# Fitting a minibinder to the strands of a glyoxalase-family enzyme

The surface this binder covers is a patch of β-strands and loops, with hydrophobic side chains flanked by mostly acidic ones. It belongs to a bacterial enzyme of the catechol 2,3-dioxygenase-like lactoylglutathione lyase family. The binder, 90 residues long, meets it with its first and third helices.

Target sequence: MDMKLEVVILPVGDVDRAKGFYVERLGWRLDADFPIDDGYRIVQVTPPGSECSIIFGEGLTQQEAGTLHGLQLTVTDILKAQEELASRGVEVSGPFRDETGAFHHAGDTRRVPGVHPERASYGTFAAFKDLDGNEWFLQEVTERAPGR

Starting binder: NKKKRKKAAKKARKRLDQYIKNAPDIDEENREELEEFMDKLVEMVEDGEPSPREAGLDFYEYFRQLRRKQYRAQRKQRKKRKKSKKKKKR

Predicted complex (target, then binder):
């Protein structure tokens, strides 16, 4: 039975500010900005090429703004992705690698500065935060392992 | 309370009509489906269930499903055109 991640609720403070960051600054696709009712609003935004979306708004979650960590995107050229994000005013940490090949999502423990020496697929990462502090990782994937 | 339900249905229709009108990425076929769905939801709100808030959520979920179907169809059509152009070049 297939189970596909469809949406992730992103805890934000000011909804319009968050919308501006993801849609206008990052250029991600705005799918909906729908005022369900007074004090209840859903904004859905989809990263380029993703079938999974983020949603944020009013009345969606009790989580404090900016507390979501460990969201991860794949890109085919991480240096170009960093340059594009930087040109849009996004502060990007990295590139970095993990000497053990494991992911790490709690801070910068085990991060070694620089791209993977051979630019191996899956081997190079970067990170950025939105304006509320929610954290995203980028991983360079140039070819996928079988079955992925 | 029949008067409250009629007021709630009118409010729900106004909100949903405005959203459909301002939704720029919906093709004509999917717009028609959304309008039919909206008509059913508004009628149900007038009949007492769902509430206007629940109707808004049902509309959002239906809207999201139609947009996914639209994007998938567009991707399939683009792949078909690429295949046809490759065959004509041979």
């Amino acid at each position: 039975m297939d189970m596909k991640l469809e949406v992730v609720i992103l805890p934000v403070g000011d909804v319009d500010r968050a919308k501006g960051f993801y849609v206008e600054r990052l250029g991600w696709r705005l799918d909906a900005d729908f005022p369900i009712d007074d004090g209840y609003r859903i904004v859905q935004v989809t990263p380029p090429g993703s079938e999974c979306s983020i949603i944020f708004g009013e009345g969606l979650t009790q989580q404090e703004a900016g507390t979501l960590h460990g969201l991860q995107l794949t890109v085919t050229d991480i240096l170009k992705a960093q340059e594009e994000l930087a040109s849009r005013g996004v502060e990007v940490s990295g590139p970095f690698r993990d000497e053990t090949g494991a992911f790490h999502h709690a801070g910068d423990t085990r991060r070694v500065p620089g791209v993977h020496p051979e630019r191996a697929s899956y081997g190079t990462f970067a990170a950025f935060k939105d304006l509320d502090g929610n954290e995203w990782f980028l991983q360079e994937v140039t070819e996928r392992a079988p079955g992925r | 309370n029949k008067k409250k339900r009629k007021k709630a249905a009118k409010k729900a229709r106004k909100r949903l009509d405005q959203y459909i009108k301002n939704a720029p990425d919906i093709d004509e076929e999917n717009r028609e489906e959304l309008e039919e769905f909206m008509d059913k939801l508004v009628e149900m709100v007038e009949d007492g269930e769902p509430s206007p808030r629940e109707a808004g959520l049902d509309f959002y979920e239906y809207f999201r499903q139609l947009r996914r179907k639209q994007y998938r169809a567009q991707r399939k059509q683009r792949k078909k055109r690429k295949k046809s152009k490759k065959k004509k070049k041979r």

All structures and binding changes here are computed predictions, not lab measurements. Each mutant is built from, and compared with, the best design so far, called the parent. Residues belong to the binder unless marked as the target's.

## Helix 3 across the strands

Q: What happens to affinity for the target when Tyr60→Ile is introduced?

A: Predicted affinity falls. In the parent, Tyr60 on helix 3 lies against the target's Ala32, Phe34 and Ile42 and hydrogen-bonds to its Gln44. The mutant has no reliable bound position, perhaps because isoleucine lacks both the reach and the hydroxyl of tyrosine.

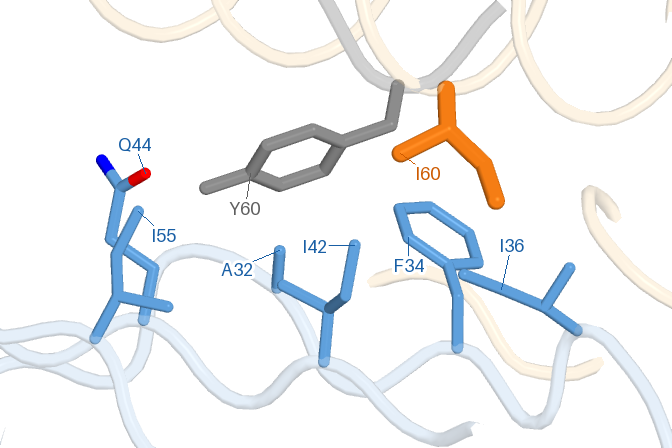
Tyr60→Ile, with the old side chain gray, the new one orange, and target residues including Phe34, Ile42 and Gln44 blue. In every panel, a dashed line is a polar contact in that particular model; the description keeps to bonds found in a majority of the models.

Q: Could Leu57→Ile, Phe63→Pro and Arg67→Val weaken the interaction?

A: Yes, they are predicted to weaken it. The original residues, all on helix 3, touch the target's Ile36 and Tyr40, its Ala32, and its Asp31, respectively. The mutant cannot be placed with confidence. Proline may disrupt the helix, but the three effects cannot be separated.

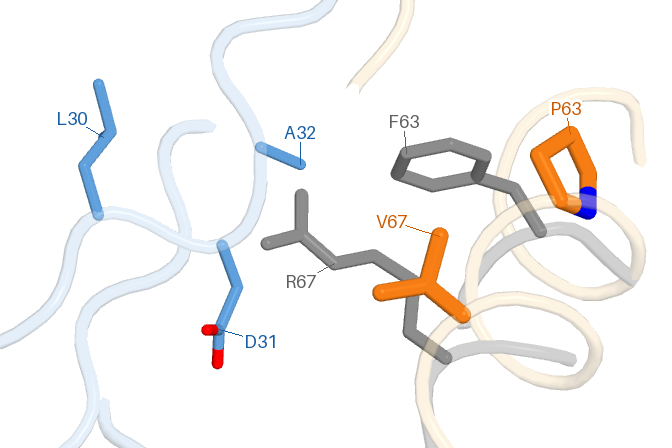
Arg67→Val and Phe63→Pro, laid onto the parent's pose beside target Leu30, Asp31 and Ala32.

Q: Does the mutant with Lys11→Glu and Phe59→Tyr show enhanced affinity over the parent?

A: No, predicted affinity is diminished. In the parent, Lys11 on helix 1 grazes target Asp37, and Phe59 rests on target Phe34. The mutant's placement is uncertain. A negative charge near an aspartate could be responsible, as could a hydroxyl in a hydrophobic contact.

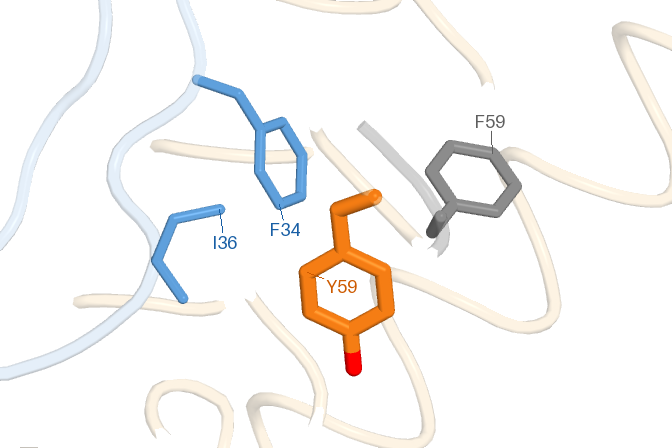
Phe59→Tyr beside target Phe34 and Ile36.

Q: What happens to affinity when Tyr60→Ile is combined with Arg64→Asn?

A: Computed affinity falls. Besides losing the tyrosine ring, this mutant gives up an arginine that forms a salt bridge with target Glu6 and leans on target Gln44. No dependable complex emerges, and a short, neutral asparagine seems unable to compensate.

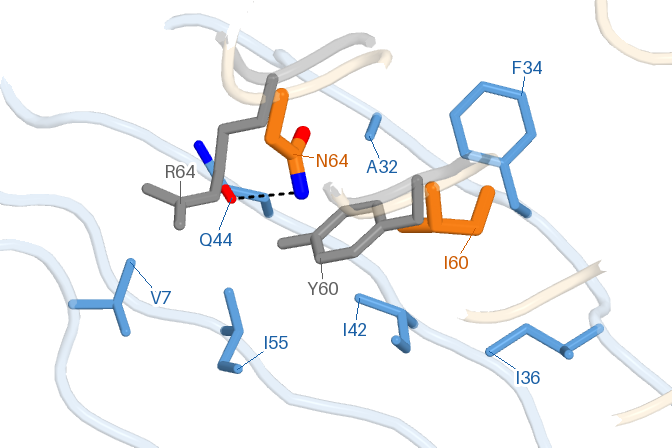
Tyr60→Ile and Arg64→Asn with target Val7, Phe34, Ile42 and Gln44.

## Around target Phe34 and along the charged flank

Q: Could Tyr19→Phe weaken the interaction?

A: Unlikely; it is predicted to strengthen it, and this mutant becomes the parent. Tyr19 on helix 1 contacts target Phe34, whereas phenylalanine contacts target Ala32 as well. Removing the hydroxyl probably lets the ring settle better on this nonpolar surface. The gain comes even though Arg68 loses its salt bridge to target Glu51.

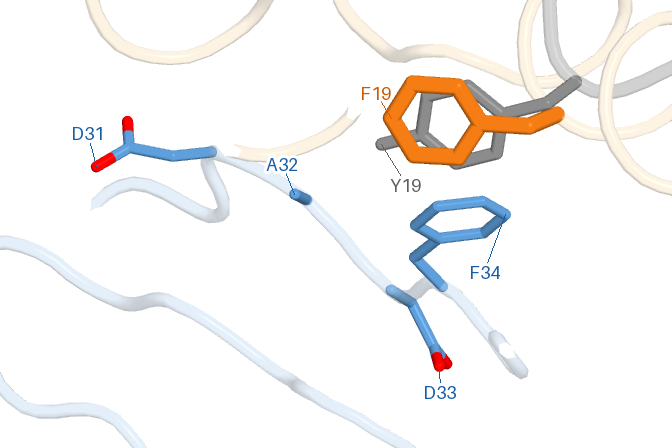
Tyr19→Phe against the target strand from Asp31 to Phe34.

Q: Does the mutant with Leu57→Lys, Arg64→Glu and Arg75→Ser show enhanced affinity?

A: No, modelled affinity is diminished. In the parent, Leu57 touches target Ile36, while Arg64 and Arg75 pair with the target's Glu6 and Glu51. The mutant finds no convincing fit. Each edit could contribute: one charges a hydrophobic contact, one turns attraction into repulsion, and one removes a salt bridge.

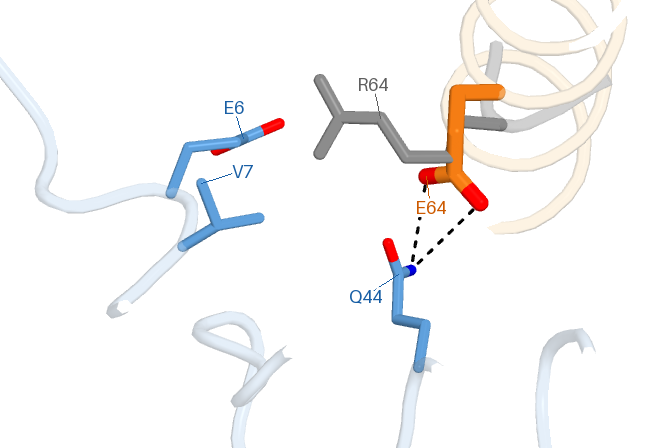
Arg64→Glu near target Glu6, Val7 and Gln44.

Q: What happens to affinity when Leu16→Pro is introduced?

A: Affinity is expected to fall. Leu16 sits against target Phe34, and with proline the binding arrangement becomes uncertain. Proline cannot donate a backbone hydrogen bond, so it probably distorts helix 1 as well as shrinking the contact.

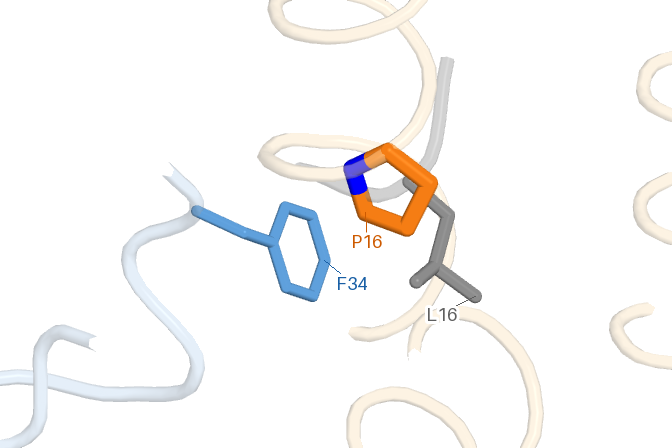
Leu16→Pro beside target Phe34.

Q: Could Leu16→Ile and Tyr71→Arg weaken the interaction?

A: Unlikely; the prediction is stronger binding, and both edits join the parent. Ile16 keeps the hydrophobic contact with target Phe34. Arg71 on helix 3 lies against target Arg29, as tyrosine did, and adds a salt bridge to target Asp31 that may offset having two positive charges so close. Elsewhere, Pro24 loses its packing with target Leu30, and Phe63 with the target's Asp31 and Ala32. Neither edit can take sole credit.

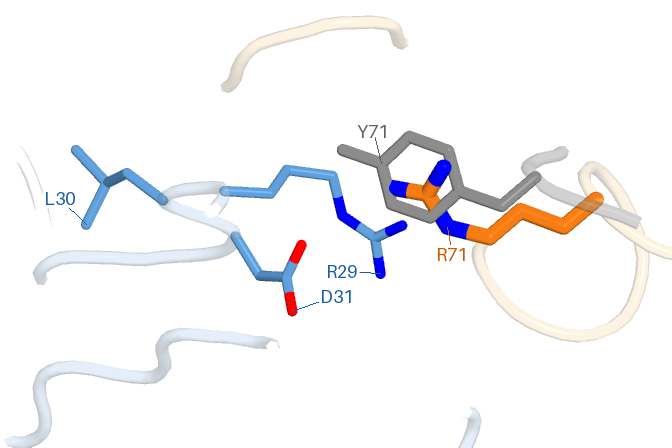
Tyr71→Arg with target Arg29, Leu30 and Asp31.

## The hydrophobic patch and its acidic borders

Q: Does the mutant with Pro24→Asp and Tyr60→Phe show enhanced affinity?

A: No, predicted affinity is diminished. Phe60 still touches the target's Phe34 and Ile42 and adds its Ala32, but loses the hydrogen bond to its Gln44. In a binder loop, Pro24 brushes the target's Leu30 and Asp31, while Asp24 makes no lasting contact. Either loss may outweigh the new packing, which includes Arg67 against target Asp31.

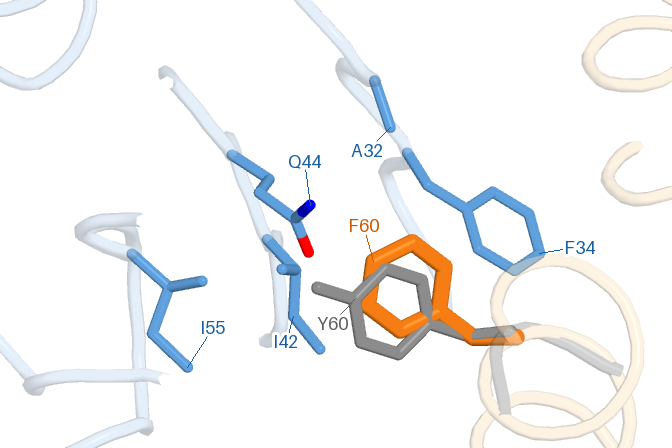
Tyr60→Phe among target Ala32, Phe34, Ile42 and Gln44.

Q: What happens to affinity with Lys11→Met, Phe19→Tyr and Leu57→Ala?

A: Predicted affinity falls sharply. In this parent, Lys11 forms a salt bridge with target Asp38, Phe19 covers target Ala32 through Phe34, and Leu57 meets the target's Ile36 and Tyr40. The mutant has no trustworthy pose. Restoring Tyr19 reverses an earlier gain, and losing a charge and hydrophobic bulk probably adds to the cost.

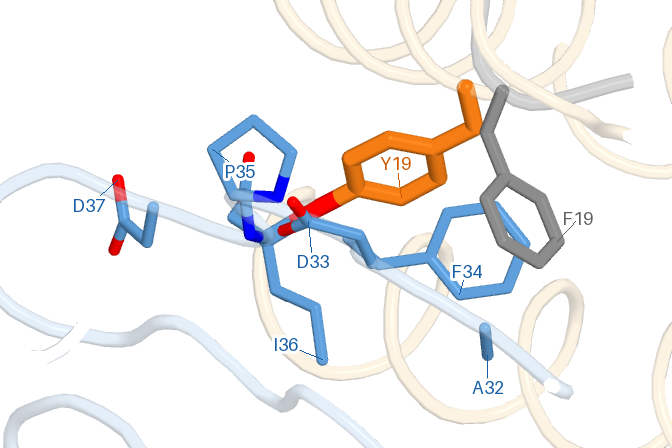
Phe19→Tyr alongside target residues Ala32 to Asp37.

Q: Could Arg53→Leu and Arg64→Leu weaken the interaction?

A: Yes, weaker binding is expected. Leu53 lies against the target's Ile36, Asp37 and Tyr40, but lacks arginine's salt bridge to that aspartate and its hydrogen bond to the backbone of target Asp38. Leu64 gives up the bridge to target Glu6 and only skims target Gln44. Tyr60 and Arg67 gain some packing, apparently too little to replace the charge pairs.

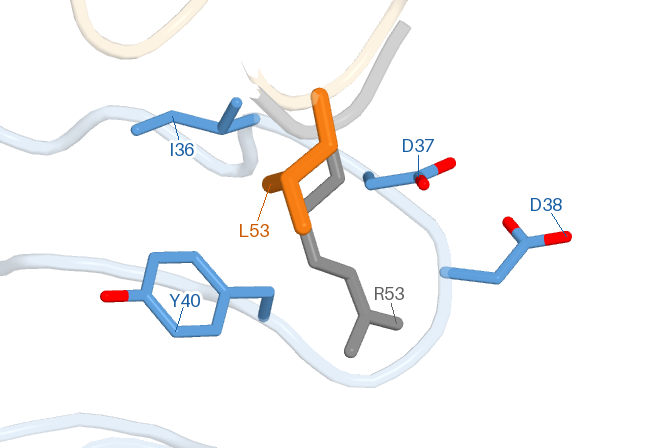
Arg53→Leu with target Ile36, Asp37, Asp38 and Tyr40.

Q: Does the mutant with Arg15→Glu and Pro24→Met show enhanced affinity?

A: No, computed affinity is greatly diminished. Arg15 on helix 1 hydrogen-bonds to the backbone of target Pro35, rests on target Asp37 and pairs with target Asp38, whereas Pro24 makes only glancing contact. The mutant cannot be reliably positioned. Repulsion between glutamate and the aspartates is a plausible cause, though the loop edit may contribute.

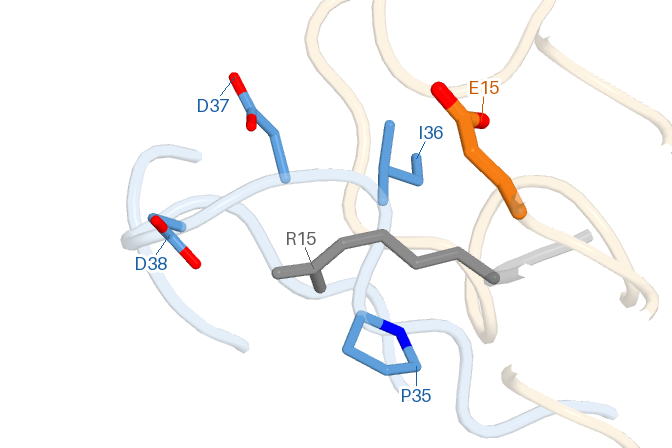
Arg15→Glu, laid onto the parent's pose beside target residues Pro35 to Asp38.

Q: What happens to affinity when Pro24→Thr and Tyr60→Leu are introduced?

A: Modelled affinity falls. Leu60 retains contact with the target's Phe34 and Ile42 but cannot hydrogen-bond to its Gln44, and Thr24 loses proline's light touch on the target. Arg67 gains packing and a salt bridge with target Asp31. Every replacement tried for Tyr60 lacks its hydroxyl, which suggests that group matters, although only isoleucine is tested alone.

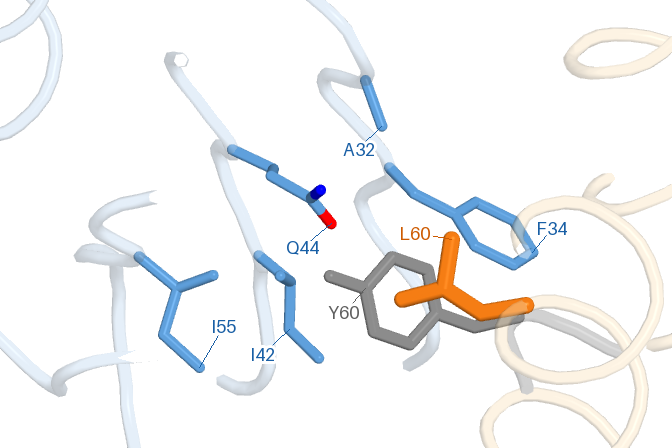
Tyr60→Leu among target Phe34, Ile42 and Gln44.

## The ends of helix 3 and the periphery

Q: Could Pro52→Gln, Leu57→Ile and Arg68→Lys weaken the interaction?

A: Unlikely; they are predicted to strengthen it, and all three pass into the parent. Pro52 has no consistent target contact, but Gln52 hydrogen-bonds to the backbone of target Ile36. Ile57 lets go of that residue while staying on target Tyr40, and Lys68 preserves the salt bridge to target Glu6. Elsewhere, Arg67 gains a bridge to target Asp31 and Lys11 loses one to target Asp38. The new hydrogen bond may explain the gain, but no mutant isolates it.

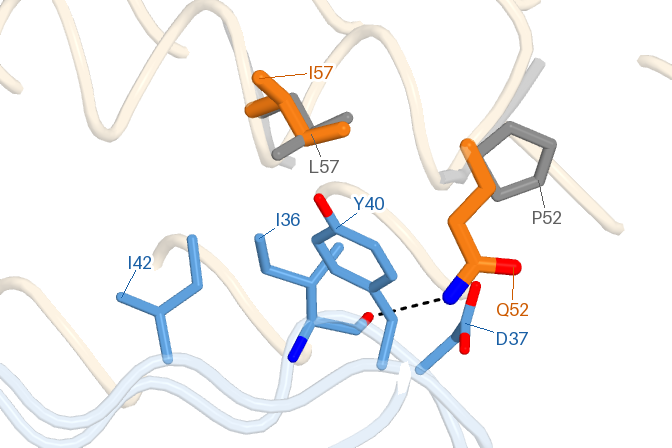
Leu57→Ile and Pro52→Gln with target Ile36, Asp37, Tyr40 and Ile42.

Q: Does the mutant with Asn22→Ser and Glu35→Lys show enhanced affinity?

A: No, predicted affinity is much diminished. Neither position, on helices 1 and 2 respectively, steadily touches the target before or after, and Arg53 even gains packing with target Asp37. The contacts do not explain this result.

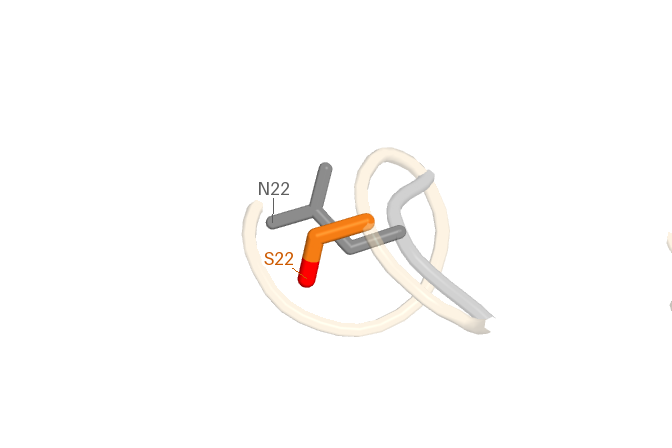
Asn22→Ser, with no target residue near enough to draw.

Q: What happens to affinity when Arg72→Ala is introduced?

A: Computed affinity falls steeply. Arg72 on helix 3 has no persistent partner on the target, yet the mutant lacks a credible bound position. Contacts offer no explanation, although losing a positive charge might reduce attraction to the acidic surface.

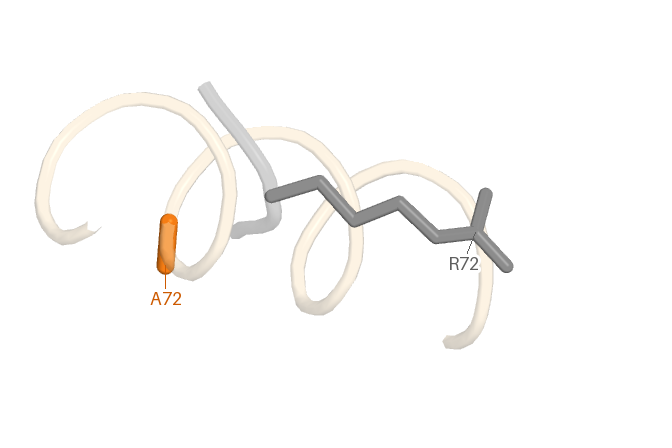
Arg72→Ala, laid onto the parent's pose, with no target residue near enough to draw.

## What this surface wants from a binder

The best design carries Leu16→Ile, Tyr19→Phe, Pro52→Gln, Leu57→Ile, Arg68→Lys and Tyr71→Arg. It is predicted to bind far better than the start, with a confidently modelled interface.

Final binder: NKKKRKKAAKKARKRIDQFIKNAPDIDEENREELEEFMDKLVEMVEDGEPSQREAGIDFYEYFRQLRKKQRRAQRKQRKKRKKSKKKKKR

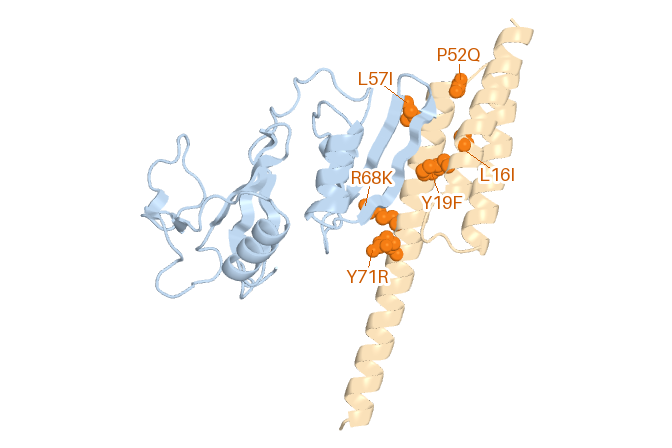
The final complex, with the target pale blue, the binder pale orange, and side chains that differ from the start as orange spheres.

The predictions favor a hydrophobic center, with an aliphatic side chain at binder position 16 and phenylalanine at 19 against target Phe34, and isoleucine or leucine at 57 against target Tyr40. At 60 they favor tyrosine, which both covers nonpolar surface and hydrogen-bonds to target Gln44.

Around that center, they favor positive charges and hydrogen-bond donors. Arg15 pairs with target Asp38, Arg53 with target Asp37, Arg67 with target Asp31, and Arg64 and Lys68 with target Glu6. Gln52 reaches the target's backbone, while Arg71 stays against target Arg29 without its earlier salt bridge.

The predictions argue against new prolines within the contacting helices, acidic residues facing the target's acids, and trading salt bridges for hydrophobic contacts, though much of that evidence comes from combined edits. They also favor keeping Arg72 and the Asn22 and Glu35 combination, since a residue without a steady target contact is not necessarily free to change.